# Changing a nanobody against ribosomal protein eL31

The target is large ribosomal subunit protein eL31.

Target sequence: MAPAKKGGEKKKGRSAINEVVTREYTINIHKRIHGVGFKKRAPRALKEIRKFAMKEMGTPDVRIDTRLNKAVWAKGIRNVPYRIRVRLSRKRNEDEDSPNKLYTLVTYVPVTTFKGLQTVNVDEN

Starting nanobody, numbered sequentially along the chain: QVQLAETGGGLVQPGGARTLSCAASESVSSMLKIGWYRQAPGKPRELVAEIYKDGVLAYGDSLKGRFTISRDNAANTVNLQMNNLAPEDTALYYCNARVFRRGRLYDYWGQGTQVTVSS

Predicted complex (target, then binder):
Amino acid sequence: MAPAKKGGEKKKGRSAINEVVTREYTINIHKRIHGVGFKKRAPRALKEIRKFAMKEMGTPDVRIDTRLNKAVWAKGIRNVPYRIRVRLSRKRNEDEDSPNKLYTLVTYVPVTTFKGLQTVNVDEN
Amino acid sequence: QVQLAETGGGLVQPGGARTLSCAASESVSSMLKIGWYRQAPGKPRELVAEIYKDGVLAYGDSLKGRFTISRDNAANTVNLQMNNLAPEDTALYYCNARVFRRGRLYDYWGQGTQVTVSS
């Protein structure tokens, strides 16, 4: 669904459950991996992205999308991006036996510049 | 570290209403998640309702429409309004809070308050 369209029906009067939240963030990777040995920088960057997602979305179940993983590793283990734009989506876990009702999916947002980018909410269907 | 105290339990007639309250020793507005779980005898603990720091609500699957969770930042409480109570709602109701500290998520639990629905 396009972000500008709210659909034909108003979202008022939906049931009391509002389970999906999506926000975009710019993560300062170089700050979070300062001092990390060069053979550990890309794995550590992904660990820090996971921790960021846990803190921002409150879920222990965090899933990193393949494209984000590739973006972090794109220039080898040592040359991680200084900043990365990500989309965090907190969603209902379909596994009824899971101890966690919700999980967070972290996806990659390709950008040409980080100038002026802020944390924003994103509508999602 | 976070202490949670539940109040409002007791005996309720079928069809009745009751409000549970959870008081926290730290600011509820700083918690990543705070809410209510319940456990009936012989059953696993299940989610009743929770509210995330950003205000997003989640309810247990079988409880939609009868129960409403709210956060009162001024009183530093999280409340569960329960309407049209039935015997299957009889359970020990627990407050739960989740915080992020030192790079980790921590869950804290209260002692629970008993709600018993019977004629």

All structures and binding effects here are predicted by computation, not measured in a laboratory.

## Mutant 1

Q: How does p.Tyr52Gln + p.Phe100Tyr compare with the starting binder, the first reference?

A: It is a far poorer predicted binder. In the reference, CDR2 Tyr52 rests against target Arg90 and Leu102, and CDR3 Phe100 against target Lys55. The mutant cannot be placed reliably, so lost ring packing at 52 is only a possible cause.

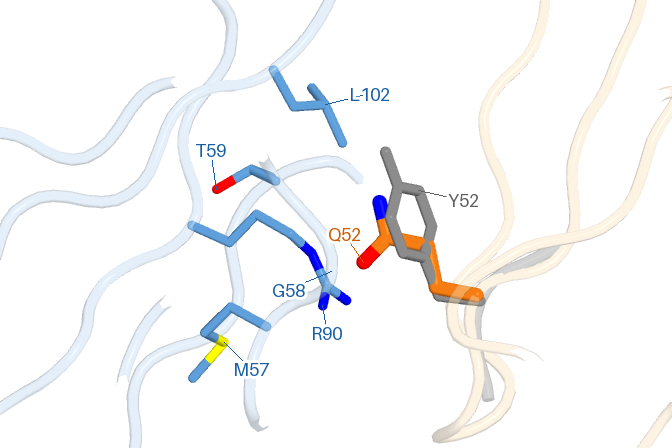
The p.Tyr52Gln change overlaid on the reference pose, with the old side chain gray, the new one orange, and target Met57, Gly58, Thr59, Arg90 and Leu102 blue. Only one of the repeated predictions is pictured each time, with dashes for its possible hydrogen bonds; the description keeps to bonds found in a majority of the models.

## Mutant 2

Q: What does p.Leu32Asn + p.Tyr59Lys + p.Gly103Ser + p.Leu105Tyr do?

A: It is predicted to destabilize the complex severely. Beforehand, CDR1 Leu32 touches target Gly58, CDR2 Tyr59 meets target Ala16 and Ile17, and CDR3 Leu105 covers target Met54 and Pro60. With no dependable new structure, the blame cannot be divided.

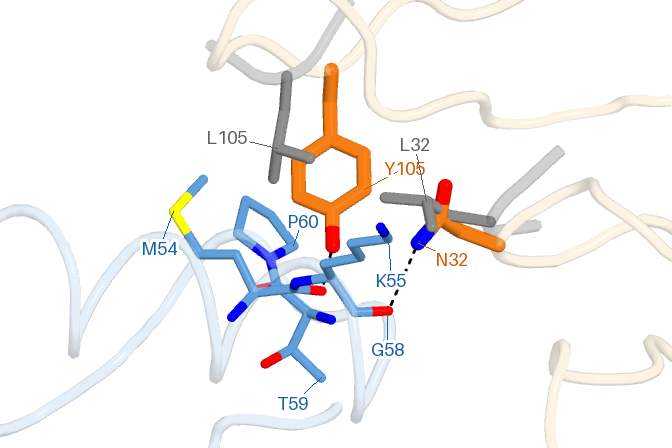
The p.Leu105Tyr and p.Leu32Asn changes near target Met54, Lys55, Gly58 and Pro60.

## Mutant 3

Q: How does p.Tyr52Gly + p.Leu57Val + p.Gly103Arg + p.Leu105Phe fare?

A: The set is expected to hurt badly, and its binding geometry is uncertain. Glycine removes the ring lying on target Arg90 and Leu102. Binder Gly103 sits at the edge of target Lys51, so arginine there might also bring charge repulsion.

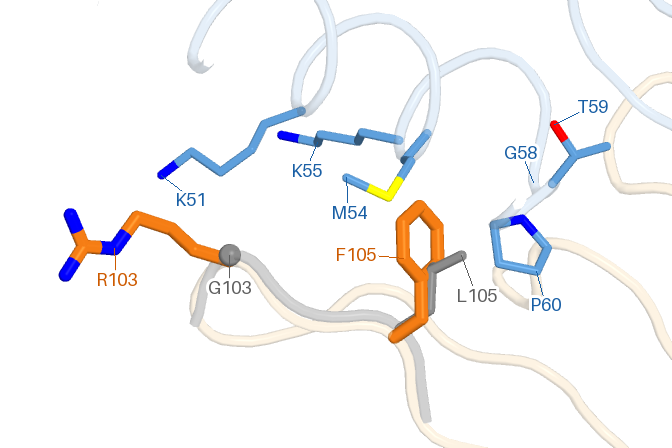
The p.Leu105Phe and p.Gly103Arg changes overlaid on the reference pose, beside target Lys51, Met54 and Pro60.

## Mutant 4

Q: What follows from p.Tyr59Val + p.Phe100Glu?

A: A much poorer predicted binder results, with no clear placement. The binder gives up two rings, one against target Ala16 and Ile17 and one against target Lys55. Glutamate could in principle pair with that lysine, but apparently does not compensate.

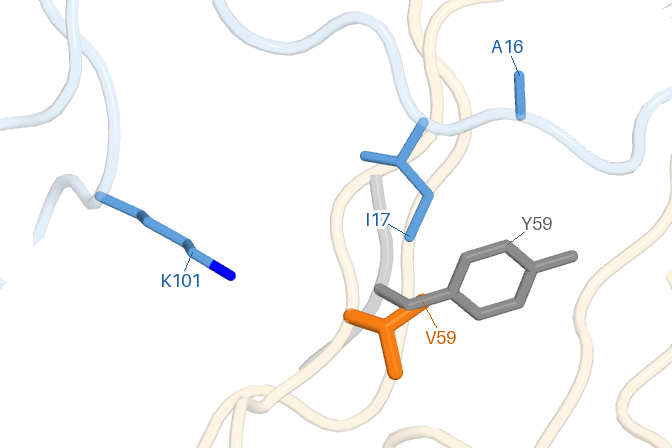
The p.Tyr59Val change with target Ala16, Ile17 and Lys101.

## Mutant 5

Q: Does p.Tyr52Phe + p.Asp107Asn help or hurt?

A: It is expected to hurt greatly. Binder residue 52, facing target Arg90 and Leu102, loses only a hydroxyl, and CDR3 Asp107 has no lasting target contact. These contacts do not explain the drop, and the new ones are unresolved.

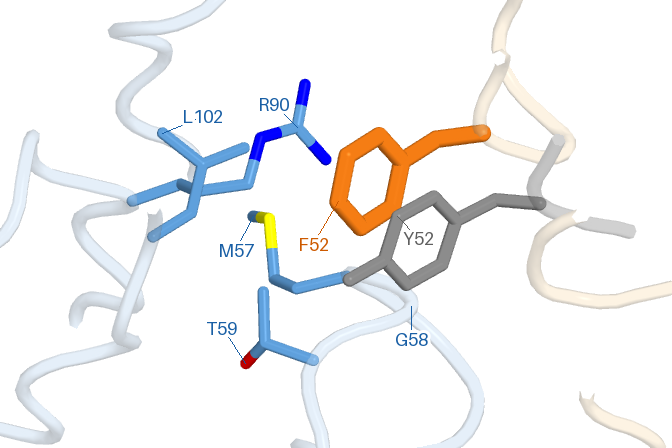
The p.Tyr52Phe change among target Gly58, Thr59, Arg90 and Leu102.

## Mutant 6

Q: What is the effect of p.Val56Ala + p.Arg98Phe + p.Phe100Met + p.Leu105Gly?

A: These changes are predicted to destabilize the complex strongly, leaving its arrangement in doubt. In the reference, binder Val56 touches target Asn18 and Val21, while binder Arg98 hydrogen-bonds to the backbone of target Gly58 and leans on Pro60. Altering three CDR3 contact residues together may remove too much support.

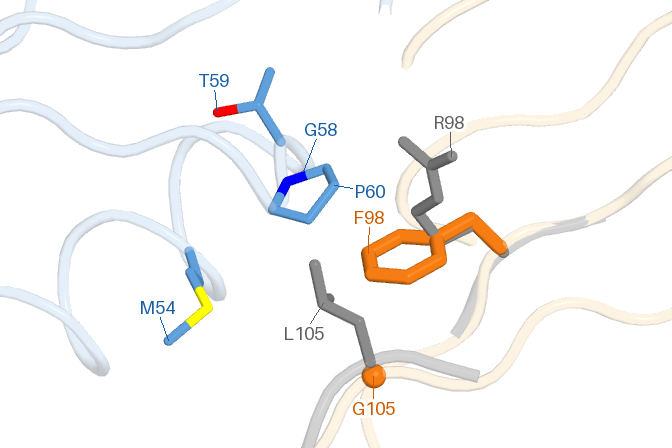
The p.Arg98Phe and p.Leu105Gly changes overlaid on the reference pose, near target Met54, Gly58 and Pro60.

## Mutant 7

Q: How does the binder respond to p.Tyr59Asp + p.Leu105Arg?

A: It becomes a far poorer predicted binder and finds no convincing fit. Both changes put charges where the reference meets nonpolar target residues: Ala16 and Ile17 for the first, Met54 and Pro60 for the second. Burying those charges is plausibly costly.

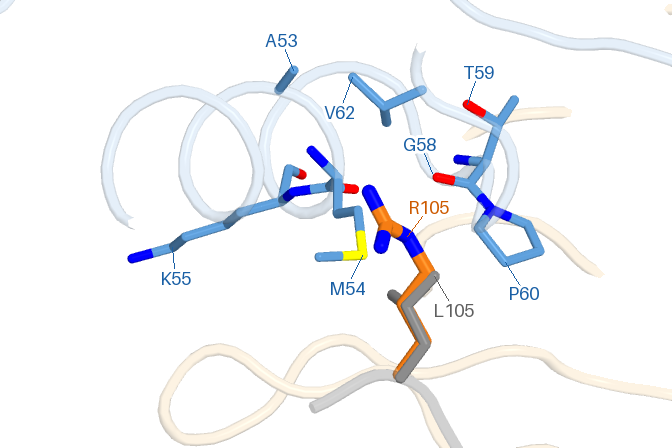
The p.Leu105Arg change overlaid on the reference pose, beside target Met54, Pro60 and Val62.

## Mutant 8

Q: What happens with p.Leu32Asn + p.Phe100Tyr?

A: The pair is predicted to stabilize the complex, and this mutant becomes the reference. Binder residue 32 trades contact with target Gly58 for a hydrogen bond to the backbone of Lys55. Binder Tyr100 keeps target Lys55 and adds Met54, while binder Leu105 gains target Gly58.

These gains around the end of the target helix seem to outweigh losses in CDR2, including the backbone hydrogen bond between binder Leu57 and target Asn18. The two changes appear separately in mutants 1 and 2, so their companions evidently matter.

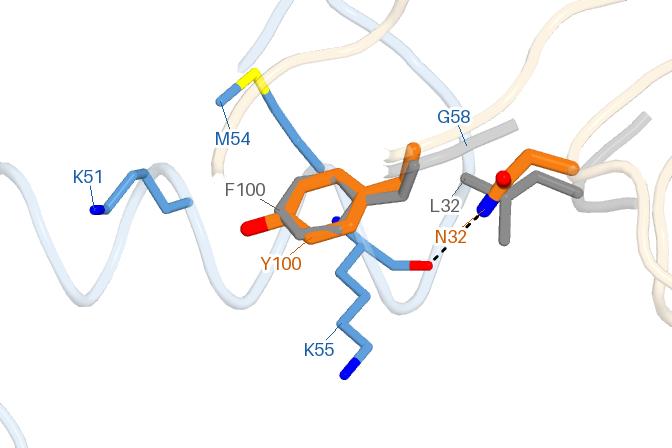
The p.Leu32Asn and p.Phe100Tyr changes with target Lys51, Met54, Lys55 and Gly58.

## Mutant 9

Q: What does p.Tyr52Phe + p.Tyr100Met do to this reference?

A: It is expected to hurt considerably, and no trustworthy structure emerges. Binder residue 52 keeps a ring, but residue 100 loses the one covering target Met54 and Lys55. Flexible methionine may be a poor substitute for that flat surface.

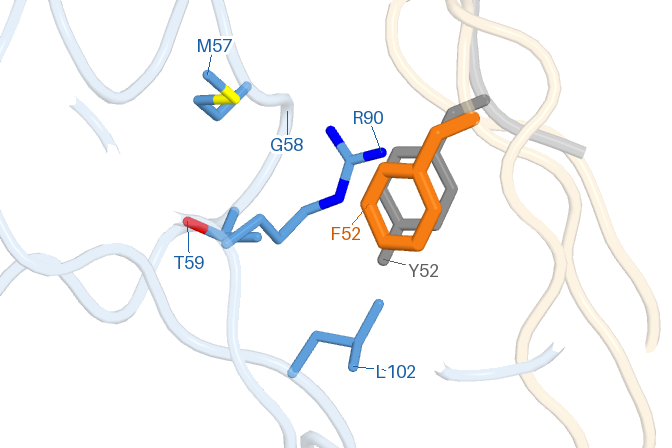
The p.Tyr52Phe change beside target Met57, Gly58, Thr59, Arg90 and Leu102.

## Mutant 10

Q: How does p.Asn32Leu + p.Tyr52Phe + p.Val56Ala + p.Arg98Phe compare?

A: It is a better predicted binder, and all four changes carry forward alongside Tyr100. Binder residue 98 gives up hydrogen bonds to target Gly58 and Asn100, and its new ring lies across Met54, Gly58 and Pro60. Binder Phe52 leaves target Arg90, keeps Leu102 and adds Gly58 and Thr59. The restored Leu32 rests on target Lys55 without the hydrogen bond, and binder residue 56 moves from target Glu19 and Val21 to Asn18.

Target Gly58 has no side chain, which may let rings approach closely. No single change earns the credit, and three of them also occur in rejected mutants.

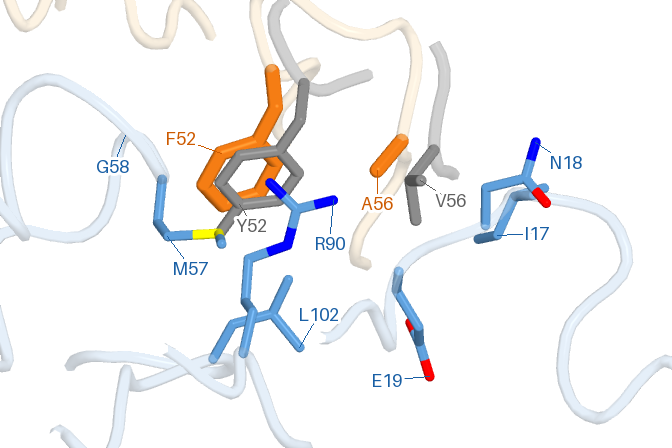
The p.Tyr52Phe and p.Val56Ala changes with target Asn18, Glu19, Gly58, Arg90 and Leu102.

## Mutant 11

Q: What comes of p.Leu32Ile + p.Ala56Ile + p.Leu57Lys + p.Phe98Ile?

A: The combination is predicted to destabilize the complex sharply, and its contacts cannot be read reliably. Branched isoleucine may fit target Met54, Gly58 and Pro60 less well than the binder's Phe98 ring. Lysine also puts a charge where binder Leu57 meets nonpolar target Ile17.

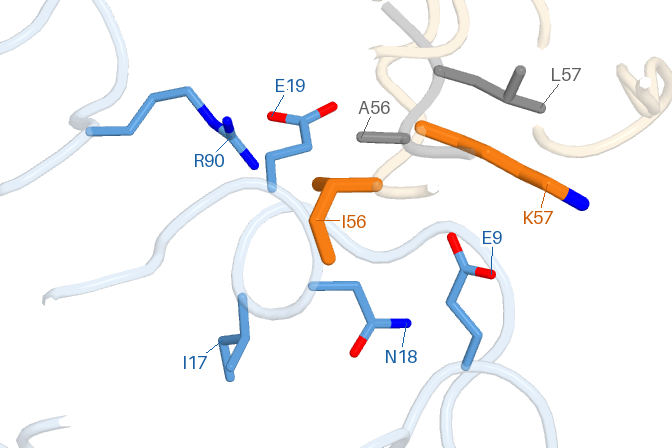
The p.Ala56Ile and p.Leu57Lys changes near target Ile17, Asn18, Glu19 and Arg90.

## Mutant 12

Q: Where does p.Leu32Gln + p.Asp54Tyr + p.Tyr100Gly + p.Gly103Ser stand?

A: It is a much poorer predicted binder, without a settled orientation. Tyrosine cannot reproduce the salt bridge from CDR2 Asp54 to target Arg90, and glycine removes the ring against target Lys55. Either loss could contribute, as could disturbing the backbone hydrogen bond from binder Gly103 to target Lys51.

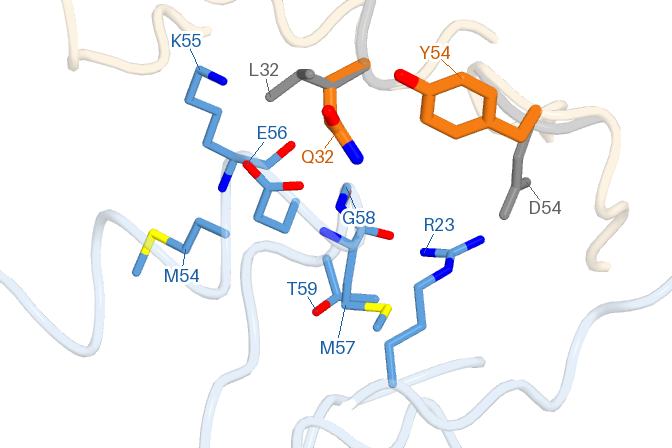
The p.Asp54Tyr and p.Leu32Gln changes overlaid on the reference pose, with target Arg23, Met54, Lys55 and Gly58.

## Mutant 13

Q: Does p.Tyr100Met + p.Tyr106Glu help or hurt?

A: The pair is expected to hurt substantially. Whereas binder Tyr100 lies against target Lys55, methionine only grazes Lys51 and Lys55. Binder Phe52 also loses target Thr59. Binder residue 106 has no persistent target contact before or after, which points toward the missing ring at 100, although an indirect effect of the glutamate remains possible.

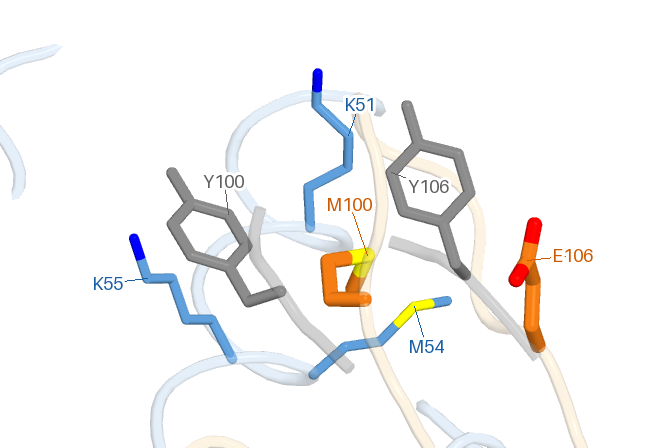
The p.Tyr100Met and p.Tyr106Glu changes with target Lys51, Met54 and Lys55.

## Mutant 14

Q: What does p.Leu32Arg + p.Tyr59Phe + p.Tyr100His + p.Leu105Met do?

A: It is predicted to destabilize the complex greatly. Binder Leu32 and Tyr100 both contact target Lys55, which arginine might repel and the smaller histidine might cover less well. The mutant's structure is too uncertain to check either idea.

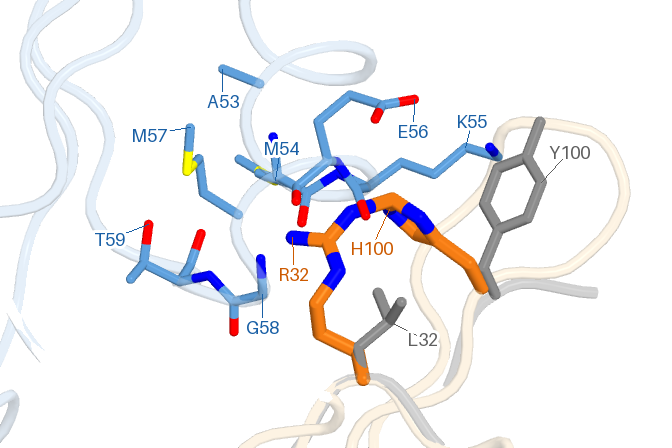
The p.Leu32Arg and p.Tyr100His changes overlaid on the reference pose, beside target Met54, Lys55, Glu56 and Gly58.

## Mutant 15

Q: How does p.Arg101Glu + p.Leu105Gly fare?

A: This is a far poorer predicted binder, with no reliable placement. CDR3 Arg101 makes no regular target contact, while binder Leu105 touches target Lys51 and Met54. Lost packing, a looser loop or the charge reversal could matter in this sequence context.

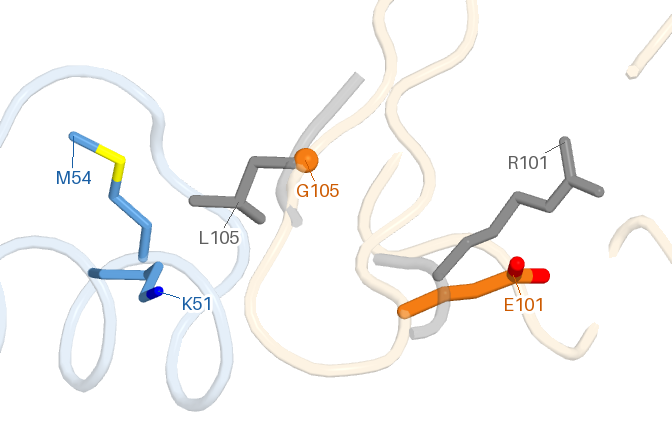
The p.Leu105Gly and p.Arg101Glu changes overlaid on the reference pose, with target Lys51 and Met54.

## Mutant 16

Q: What is the effect of p.Leu32Arg + p.Asp54Thr + p.Leu57Glu + p.Gly103Ser?

A: The changes are expected to hurt severely, and the new interface is undefined. Threonine lacks the charge that pairs binder Asp54 with target Arg90, and charged residues replace the leucines against target Lys55 and Ile17. Any of these may contribute.

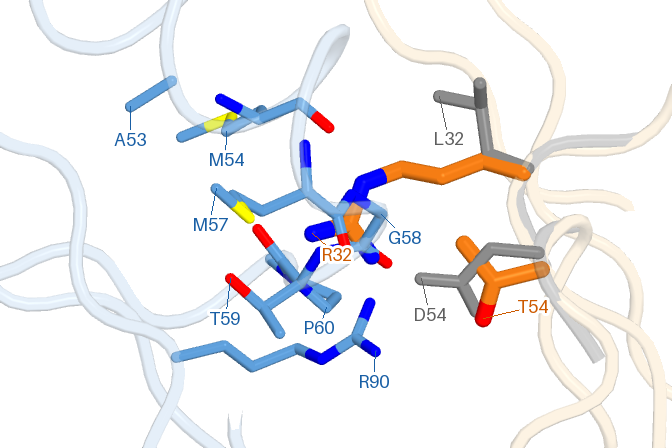
The p.Leu32Arg and p.Asp54Thr changes overlaid on the reference pose, near target Met54, Gly58 and Arg90.

## Mutant 17

Q: What happens with p.Leu57Asn + p.Arg101Glu + p.Leu105Gly + p.Asp107Asn?

A: The set is predicted to stabilize the complex and becomes the reference. Binder Asn57 leaves target Ile17 and just brushes Glu19, binder Gly105 hardly reaches target Met54, and binder residues 101 and 107 still lack stable contacts. Elsewhere, binder Phe52, Ala56 and Tyr100 gain target Arg90, Ile17 and Met54, respectively, while binder Lys33 and Ala58 lose target Pro60 and Leu102.

Only p.Leu57Asn + p.Asp107Asn separates this from mutant 15, so one or both of those changes reverse the outcome. The binder may settle differently, but the contacts do not show why.

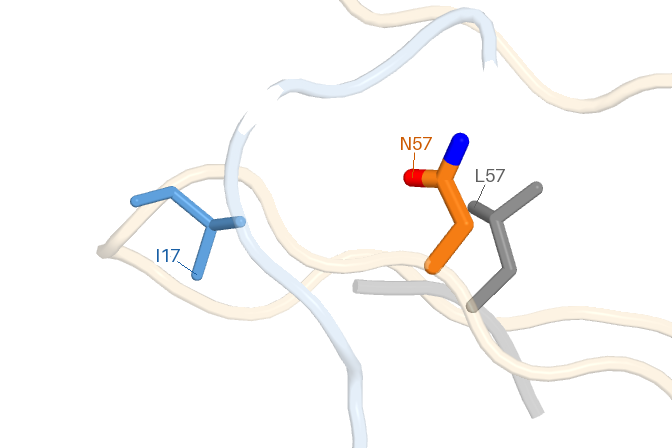
The p.Leu57Asn change beside target Ile17.

## The resulting design

Mutant 17 is the best overall, and a far better predicted binder than the start. It carries p.Tyr52Phe + p.Val56Ala + p.Leu57Asn + p.Arg98Phe + p.Phe100Tyr + p.Arg101Glu + p.Leu105Gly + p.Asp107Asn.

Final sequence: QVQLAETGGGLVQPGGARTLSCAASESVSSMLKIGWYRQAPGKPRELVAEIFKDGANAYGDSLKGRFTISRDNAANTVNLQMNNLAPEDTALYYCNAFVYERGRGYNYWGQGTQVTVSS

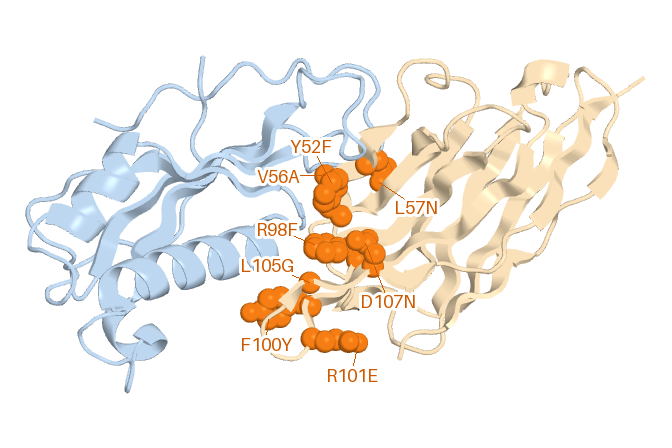
The whole final complex, with the target pale blue, the binder pale orange and side chains that differ from the start as orange spheres.

## What eL31 wants from a binder

The predictions favor aromatic and nonpolar packing around the end of the target helix and the following loop. Binder Phe98 covers target Met54, Gly58 and Pro60, binder Leu32 and Tyr100 share target Met54 and Lys55, and binder Phe52 spans target Gly58, Thr59, Arg90 and Leu102. The binder's small Ala56 meets target Ile17.

The favored design also pairs acidic side chains with basic ones: binder Asp54 with target Arg23 and Arg90, and framework Asp61 with target Lys101, despite nearby target Glu96. Framework Leu47 touches the same lysine, though neither framework position is tested.

The predictions disfavor mutants that lose the ring at binder position 52, put anything but phenylalanine or tyrosine at 100, place arginine at 32, or replace Asp54, Tyr59 or Gly103. Every mutant combines changes, so these are trends among the substitutions tried, and each choice is best judged together with the rest of the binding loops.